Researcher: The target is a bacterial PIN family toxin, part of a toxin-antitoxin system.

Target sequence: MRVFFDSNVLLSAALWPHGATAACYRSAVAHEHVIVVSDYVLDEVRRVSERKFPARVGVIEQFLVAMRDFTVQVGTPTKATSEESAVRDEADRPVLRGAKAAGCDFLVTGDRDLLEADIRSPSVLTPAEYVSRYSTD

Starting minibinder: QTEKEKALKRALMMSAHIQMPQLAFDNDGDPEKLEESLRNYLRDVLRNDKDFSSRYSDEEIDEYVEEMMRLI

Structure prediction before any mutation:
């Protein structure tokens, strides 16, 4: 299984070790799922960290460095697809595009625009839905 | 259930590694406070795992945590 994590899932896992998004990491590793992130998502993590969590930029950068050995980093195609027009927020379309180009089975996100879009593949799940499906219990 | 326990241990060791920066930040980089925070983190995850906590006592969980701390 290939699982794509969006920027907010990465940020939340980095900043809240006891939260639901950190549990996604544990579930993915326990089931030997390949965690995929894109250059677009990583750039978003860095921009949001500087804007919203300036005191924790160093923490977030150290997290991203530590994660490098446990994730597959992929590029984002520049050419939009017709499928991504189902996503209302244009800023979210490169997230979906990267996940599809990487052949991901799941896109894990809390973003309502991605969750509400009528997308056949990847399957778009909340962190709680992913953990529930791939519980360690 | 050895395979489930191996999978959980692998996930916890990786999670502790990648979440070390935030735990250190919360403890102002104090090594003794960080060590205690890591123990509490691992203990909490194991105690909240329904399968593991149903099979092992709190004392056995503490022994597991100490073993993992030696590997970190």

Modeller: All structures and binding effects discussed here come from computation, not measurement.

Researcher: Is the binder predicted to bind better with Arg10→Val and Gln22→Met in its first helix?

Modeller: No, worse. Arg10 reaches the target's Val29 and Glu32 and hydrogen-bonds to its Ala30 backbone, whereas the short valine makes no lasting contact. Met22 keeps glutamine's contacts with the target's Leu15, Pro17 and Val59 but loses the hydrogen bond to Arg56. Either loss could matter. The starting sequence remains the working design.

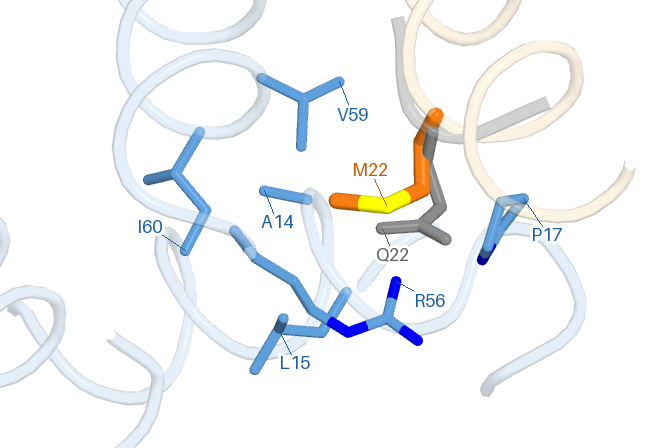
Gln22→Met near the target's Leu15, Pro17, Arg56 and Val59, with the old side chain gray, the new one orange and target residues blue. In every panel, a dashed line is a polar contact in that particular model; the text counts only contacts that most of the models share.

Researcher: If Ala11→Arg, Phe25→Ile and Lys50→Arg were the only differences, would predicted binding remain the same?

Modeller: No, it would fall sharply, and this mutant has no reliable placement. Originally, Ala11 nestles against the target's Arg26, Val29 and Ala30, Phe25 meets Arg56 and Val59, and Lys50 meets Asp137. Arginine at 11 may crowd that spot and repel Arg26, though the substitutions can't be separated.

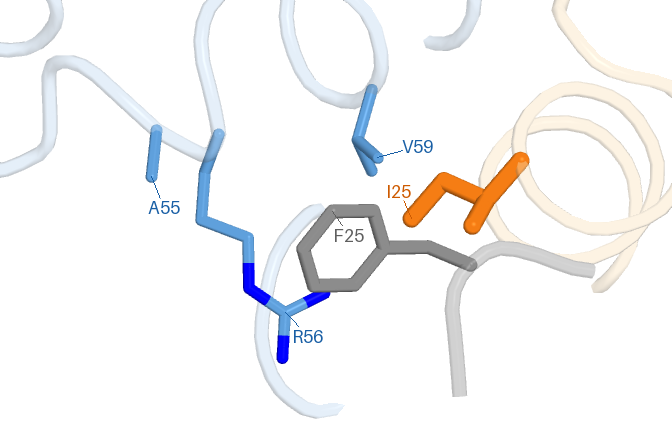
Phe25→Ile beside the target's Ala55, Arg56 and Val59.

Researcher: Do Leu8→Tyr, Gln19→Asp and Asp44→Val weaken predicted binding?

Modeller: Yes, greatly, leaving no credible complex. Leu8 and Asp44 only graze the target, but Gln19 touches its Pro17 and hydrogen-bonds to its Ala13 backbone. Aspartate is shorter, charged and unable to donate that bond, making it a plausible culprit.

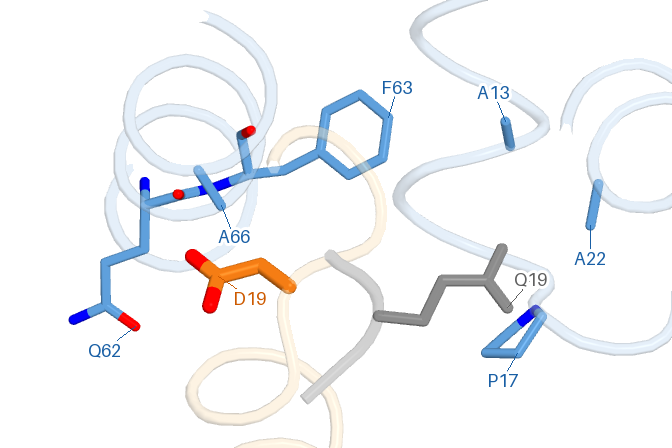
Gln19→Asp laid onto the earlier pose, near the target's Ala13, Pro17 and Phe63.

Researcher: Is Ile18→Val with Gln22→Met a neutral change for binding?

Modeller: No, it's predicted to be highly beneficial. Val18 touches the same target residues as isoleucine: Tyr25, Phe63, Ala66, Met67 and Phe70. Met22 lies against Leu15 and Val59, giving up the Arg56 hydrogen bond, while the binder's Gln19 gains one to the target's Tyr25. The smaller valine may seat the helix better in this hydrophobic patch, but Met22, seen earlier in a weaker mutant, could also contribute. Both enter the working design.

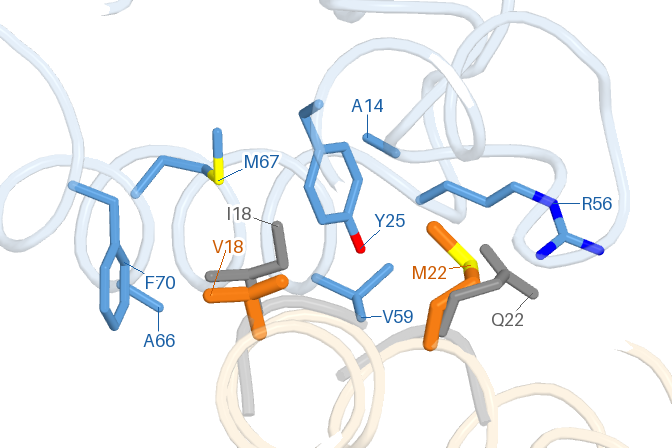
Ile18→Val and Gln22→Met among the target's Tyr25, Val59, Ala66, Met67 and Phe70.

Researcher: Suppose Ala7→Ile and Ala11→Tyr were introduced. What would happen to binding?

Modeller: It would probably weaken drastically, and no dependable arrangement emerges. Both alanines face the target's Ala30, with Ala11 also meeting Arg26 and Val29. Where helices approach this closely, larger side chains may push them apart.

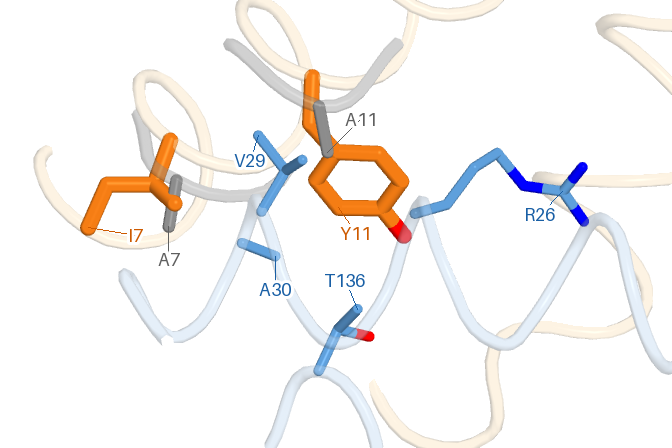
Ala7→Ile and Ala11→Tyr facing the target's Arg26, Val29 and Ala30.

Researcher: Does the binder do better with Arg10→Asn, Pro21→Lys and Phe25→Leu?

Modeller: No, it's predicted to bind far worse, with its position unresolved. In the working design, Arg10 forms a salt bridge with the target's Glu32, Pro21 rests against Gln62, and Phe25 against Arg56 and Val59. Asparagine cannot supply that charge, and lysine needs more room than proline, but the cause remains uncertain.

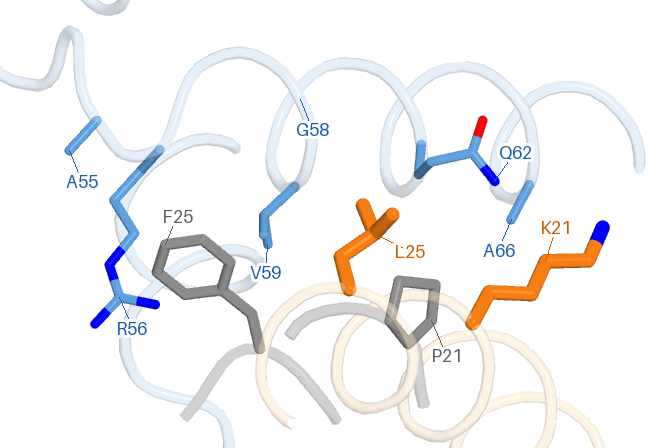
Pro21→Lys and Phe25→Leu near the target's Arg56, Val59 and Gln62.

Researcher: Would binding stay the same with Ala11→Pro, Leu12→Phe and Gln19→His?

Modeller: No, a steep decrease is predicted, without a trustworthy complex. Proline removes a backbone hydrogen-bond donor and may distort the helix where Ala11 meets the target. Histidine may not reproduce Gln19's hydrogen bonds to the target's Ala13 and Tyr25. Leu12 only brushes the target's Arg26, so has little contact to lose.

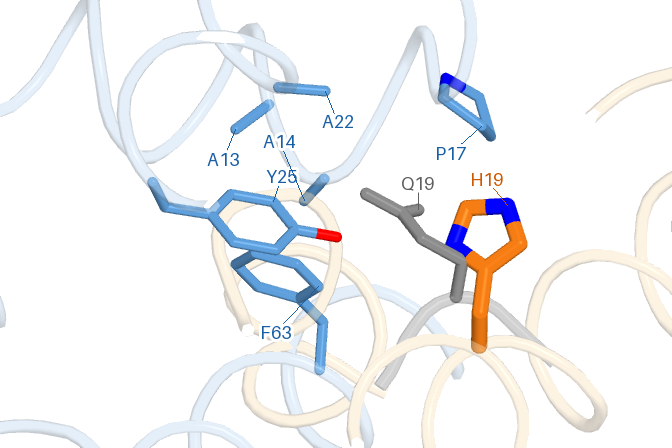
Gln19→His laid onto the earlier pose, near the target's Ala13, Pro17 and Tyr25.

Researcher: Do Tyr41→Arg and Val45→Ser, in the second helix, weaken binding?

Modeller: Yes, markedly, in the prediction. Tyr41 lies against the target's Pro17 and His18 and hydrogen-bonds to Arg26, which Val45 also touches. Arg41 keeps only His18, now with a hydrogen bond, and Ser45 has no steady partner. Losing this helix's hold on Arg26 may explain the drop.

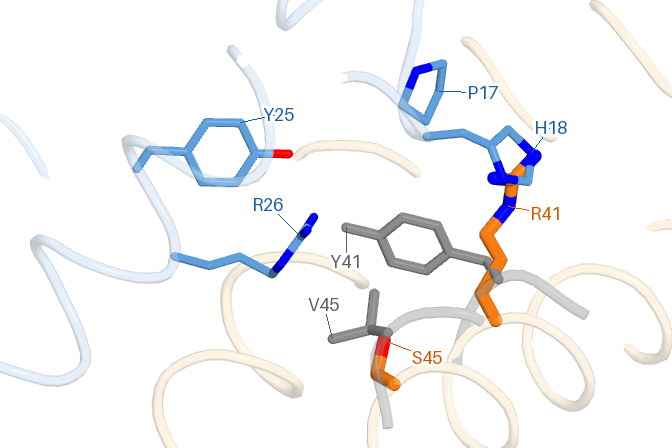
Tyr41→Arg and Val45→Ser beside the target's Pro17, His18 and Arg26.

Researcher: Is Val45→Gly with Asp49→Asn neutral?

Modeller: No, it's predicted to be detrimental. Glycine loses Val45's contact with the target's Arg26 and tends to destabilize helices. In the following loop, Asn49 still hydrogen-bonds to the target's Thr136, now through that residue's backbone. The binder's Asp26 also loses a salt bridge to the target's Arg56. Glycine seems the likelier liability.

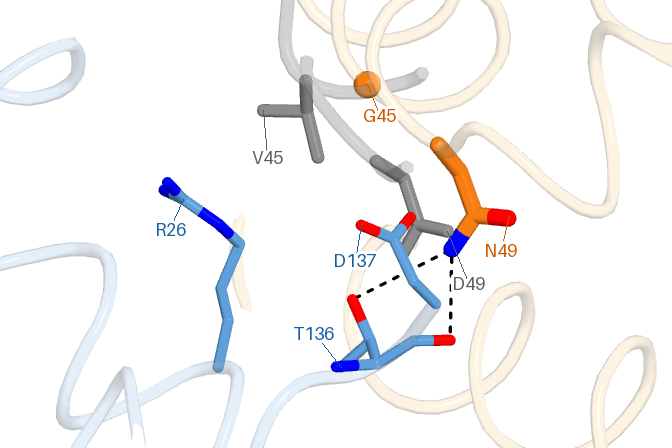
Val45→Gly and Asp49→Asn near the target's Arg26, Thr136 and Asp137.

Researcher: Suppose the binder carried Leu12→Trp and Gln19→Met. What then?

Modeller: Binding would likely be much weaker, and the mutant can't be placed with confidence. Methionine gives up Gln19's hydrogen bonds to the target's Ala13 and Tyr25, perhaps without fitting well enough to compensate. Tryptophan also adds considerable bulk where Leu12 skims the target's Arg26. Either could be responsible.

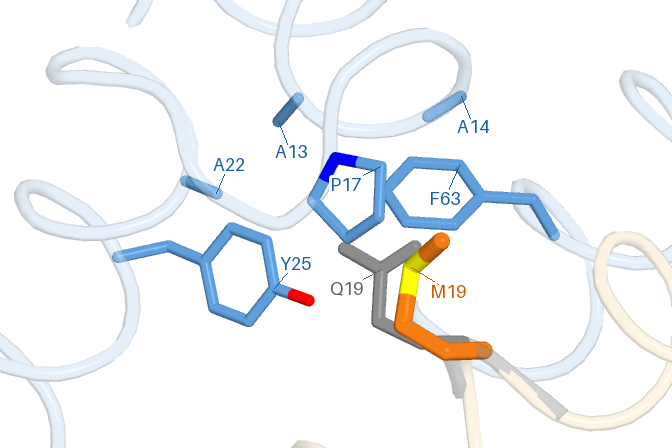
Gln19→Met near the target's Ala13, Pro17, Tyr25 and Phe63.

Researcher: Does it bind better with Met22→Phe and Val45→Trp?

Modeller: No, far worse by prediction, with no convincing binding mode. Flexible Met22 fits against the target's Leu15 and Val59, and compact Val45 against Arg26. Both replacements are hydrophobic too, but their rigid rings may be too large for those spaces.

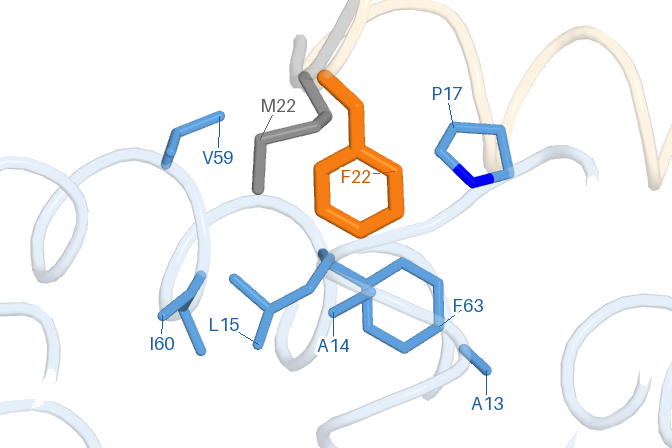
Met22→Phe laid onto the earlier pose, near the target's Leu15, Pro17 and Val59.

Researcher: With only Met14→Ala, Asp49→Gln and Asp51→Ala, would binding remain the same?

Modeller: No, it's expected to decrease. Met14 spans the target's Tyr25, Val29 and Phe70, while alanine reaches only Phe70. Gln49 preserves the hydrogen bond to the target's Thr136, and Ala51 settles against Asp137. That suggests the lost hydrophobic coverage at 14 is the main cost.

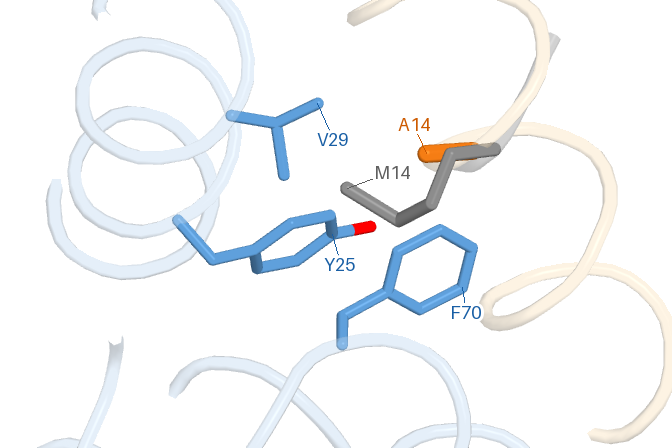
Met14→Ala facing the target's Tyr25, Val29 and Phe70.

Researcher: Do Phe25→Tyr and Asp26→Ser weaken binding?

Modeller: Yes, they're predicted to. Tyrosine retains phenylalanine's contacts with the target's Arg56 and Val59, but serine gives up Asp26's salt bridge to Arg56 and finds nothing in its place. The missing charge pair is the simpler explanation, although the added hydroxyl at 25 isn't tested alone.

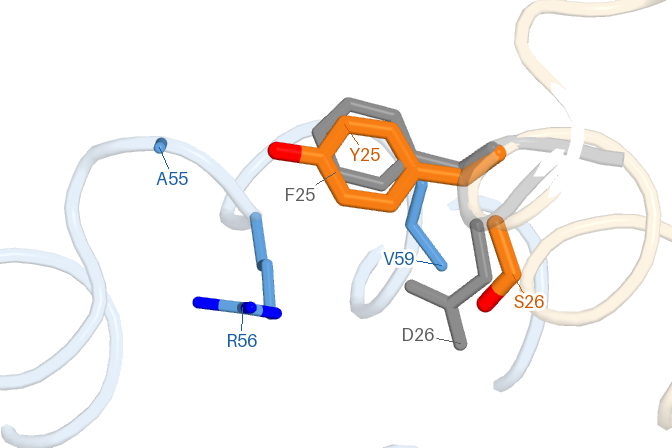
Phe25→Tyr and Asp26→Ser beside the target's Arg56 and Val59.

Researcher: Are Ser15→Ala, Gln19→Phe and Phe25→Ala neutral together?

Modeller: No, they're predicted to be beneficial. Phe19 gives up glutamine's hydrogen bonds but keeps contact with the target's Ala13, Pro17, Tyr25 and Phe63, and adds Ala22. Its flat ring may fill this largely nonpolar pocket in a way that aspartate, histidine and methionine can't. Ala15, a good helix former, still touches the target's Arg26 but leaves Tyr25. Ala25 hardly reaches the target, so a ring there appears dispensable. Arg10 also loses its salt bridge with the target's Glu32 and bonds to its Val29 backbone. All three substitutions join the working design.

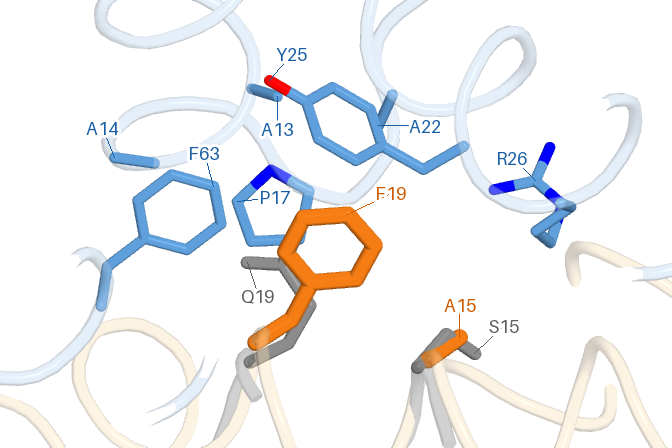
Ser15→Ala and Gln19→Phe among the target's Ala13, Pro17, Ala22, Arg26 and Phe63.

Researcher: Suppose Leu23→Phe and Asp49→Asn were introduced. How would binding respond?

Modeller: It would likely improve. Phe23 meets the target's Pro17 as leucine does, and aromatic rings often stack well against proline. Asn49 hydrogen-bonds to both the side chain and backbone of the target's Thr136, and removes a negative charge near its Asp137. Neither gets sole credit, though the result supports blaming glycine in the earlier Asn49 mutant. Both are carried forward.

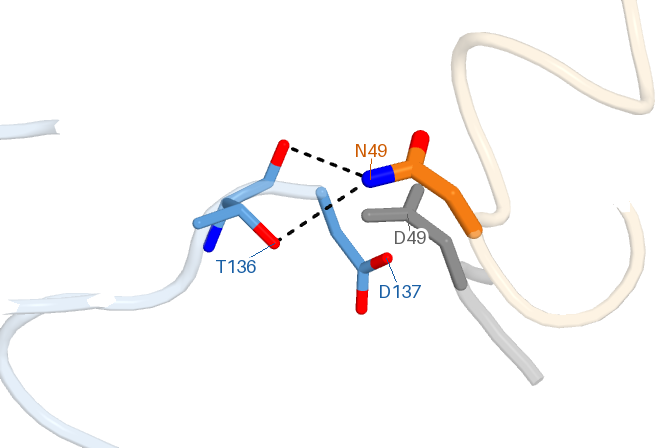
Asp49→Asn beside the target's Thr136 and Asp137.

Researcher: Is binding better with Ala11→Pro, Phe19→Ala and Asp44→Gly?

Modeller: No, the prediction is far worse. Ala19 retains only the target's Pro17, leaving the space by Ala13, Ala22 and Phe63 unfilled. Pro11 keeps alanine's neighbours, but the binder's Ala7 and Arg10 lose contacts with the target's Ala30, perhaps through helix distortion. Gly44 loses only a faint contact with the target's His18, yet may loosen the second helix.

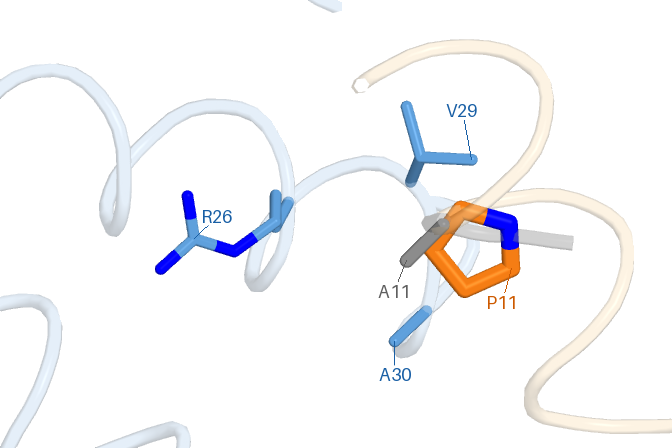
Ala11→Pro against the target's Arg26, Val29 and Ala30.

Researcher: If only Pro21→Trp and Asp51→Lys changed, would binding hold steady?

Modeller: No, it's predicted to drop heavily, leaving the complex ill-defined. Pro21 sits close against the target's Val59 and Gln62, where tryptophan may not fit. Asp51 is only marginally in contact with the target's Asp137, and lysine should suit that acidic neighbour, so suspicion falls mainly on position 21.

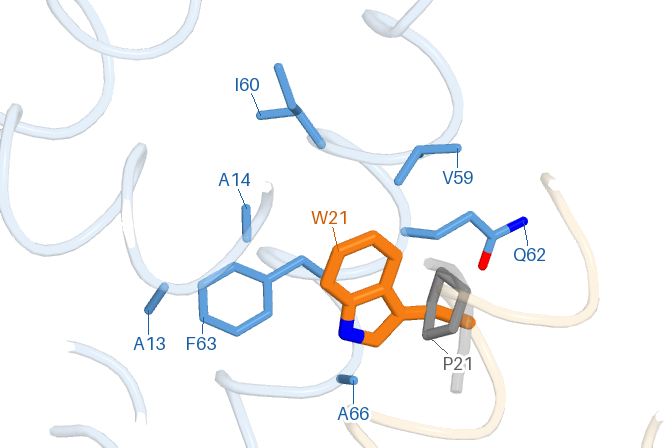
Pro21→Trp near the target's Val59, Gln62 and Phe63.

Researcher: Do Met22→Glu and Asn49→Asp weaken binding?

Modeller: Yes, in the model they do. Glu22 gains a salt bridge with the target's Arg56, but loses methionine's contact with Val59 and puts a charge beside nonpolar Leu15 and Pro17. Asp49 drops the bond to the target's Thr136 backbone and restores the like charge near Asp137. The new salt bridge apparently can't repay these costs.

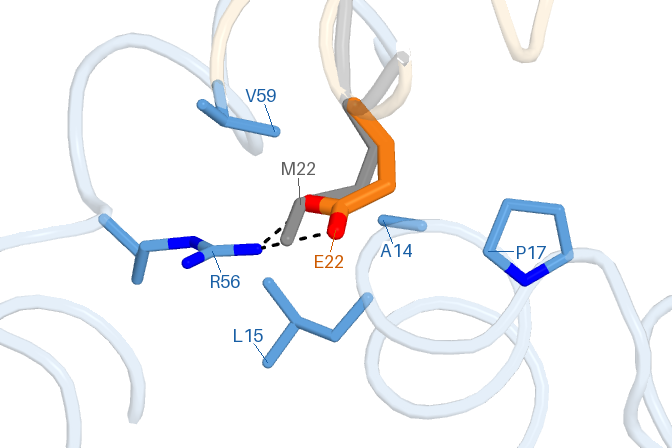
Met22→Glu among the target's Leu15, Pro17, Arg56 and Val59.

Researcher: Is Pro21→Tyr with Asn49→Asp neutral?

Modeller: No, it's predicted to be very detrimental. The binder shifts, with Tyr21 leaving the target's Val59 to lie against Gln62, Val65 and Ala66. Asp49 abandons Thr136 for the target's Ala23 and a salt bridge with Arg26, while the binder's Ala11 loses the target's Val29 and Ala30. Bulk at 21 may lever the helix out of place, consistent with the lysine and tryptophan mutants.

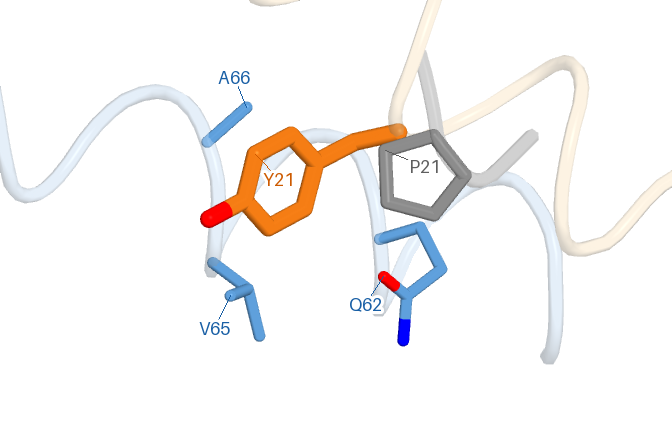
Pro21→Tyr near the target's Gln62, Val65 and Ala66, with the old binder laid onto the new pose.

Researcher: Which design is best overall?

Modeller: The one combining Ser15→Ala, Ile18→Val, Gln19→Phe, Gln22→Met, Leu23→Phe, Phe25→Ala and Asp49→Asn. It is predicted to bind far better than the start, through a confidently modelled interface.

Final sequence: QTEKEKALKRALMMAAHVFMPMFAADNDGDPEKLEESLRNYLRDVLRNNKDFSSRYSDEEIDEYVEEMMRLI

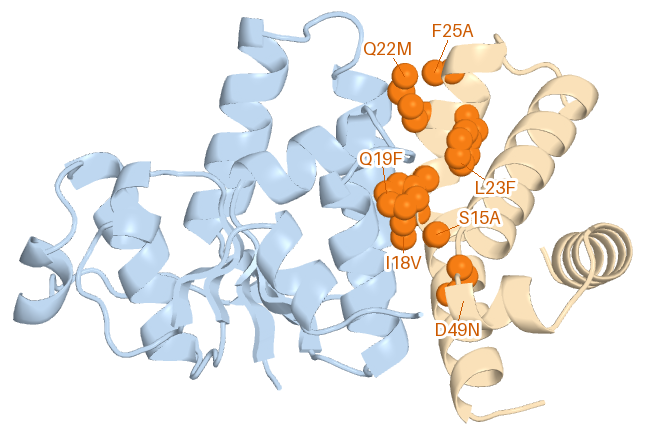
The whole final complex, with the target pale blue, the binder pale orange and side chains that differ from the start as orange spheres.

Researcher: What does this target want from a binder?

Modeller: The predictions favor a closely fitted hydrophobic face on the binder's first helix, though every mutant combines substitutions, so individual preferences are inferred. Met14 and compact Val18 cover the patch around the target's Phe70, aromatic Phe19 fills the pocket by Ala22 and Phe63, flexible Met22 meets Leu15 and Val59, and Phe23 lies against Pro17. Small side chains suit binder positions 7, 11, 15 and 21, and alanine suffices at 25.

Around that core, the predictions favor the binder's Arg10 reaching the target's backbone at Val29 and Ala30, an acidic residue at 26 for the target's Arg56, Tyr41 and Val45 against the target's Arg26, and neutral Asn49 bonding to its Thr136. They argue against bulk at binder positions 7, 11 and 21, proline at 11, large rings at 22 and 45, trimming 14, 19 or 45, and negative charge at 19, 22 or 49.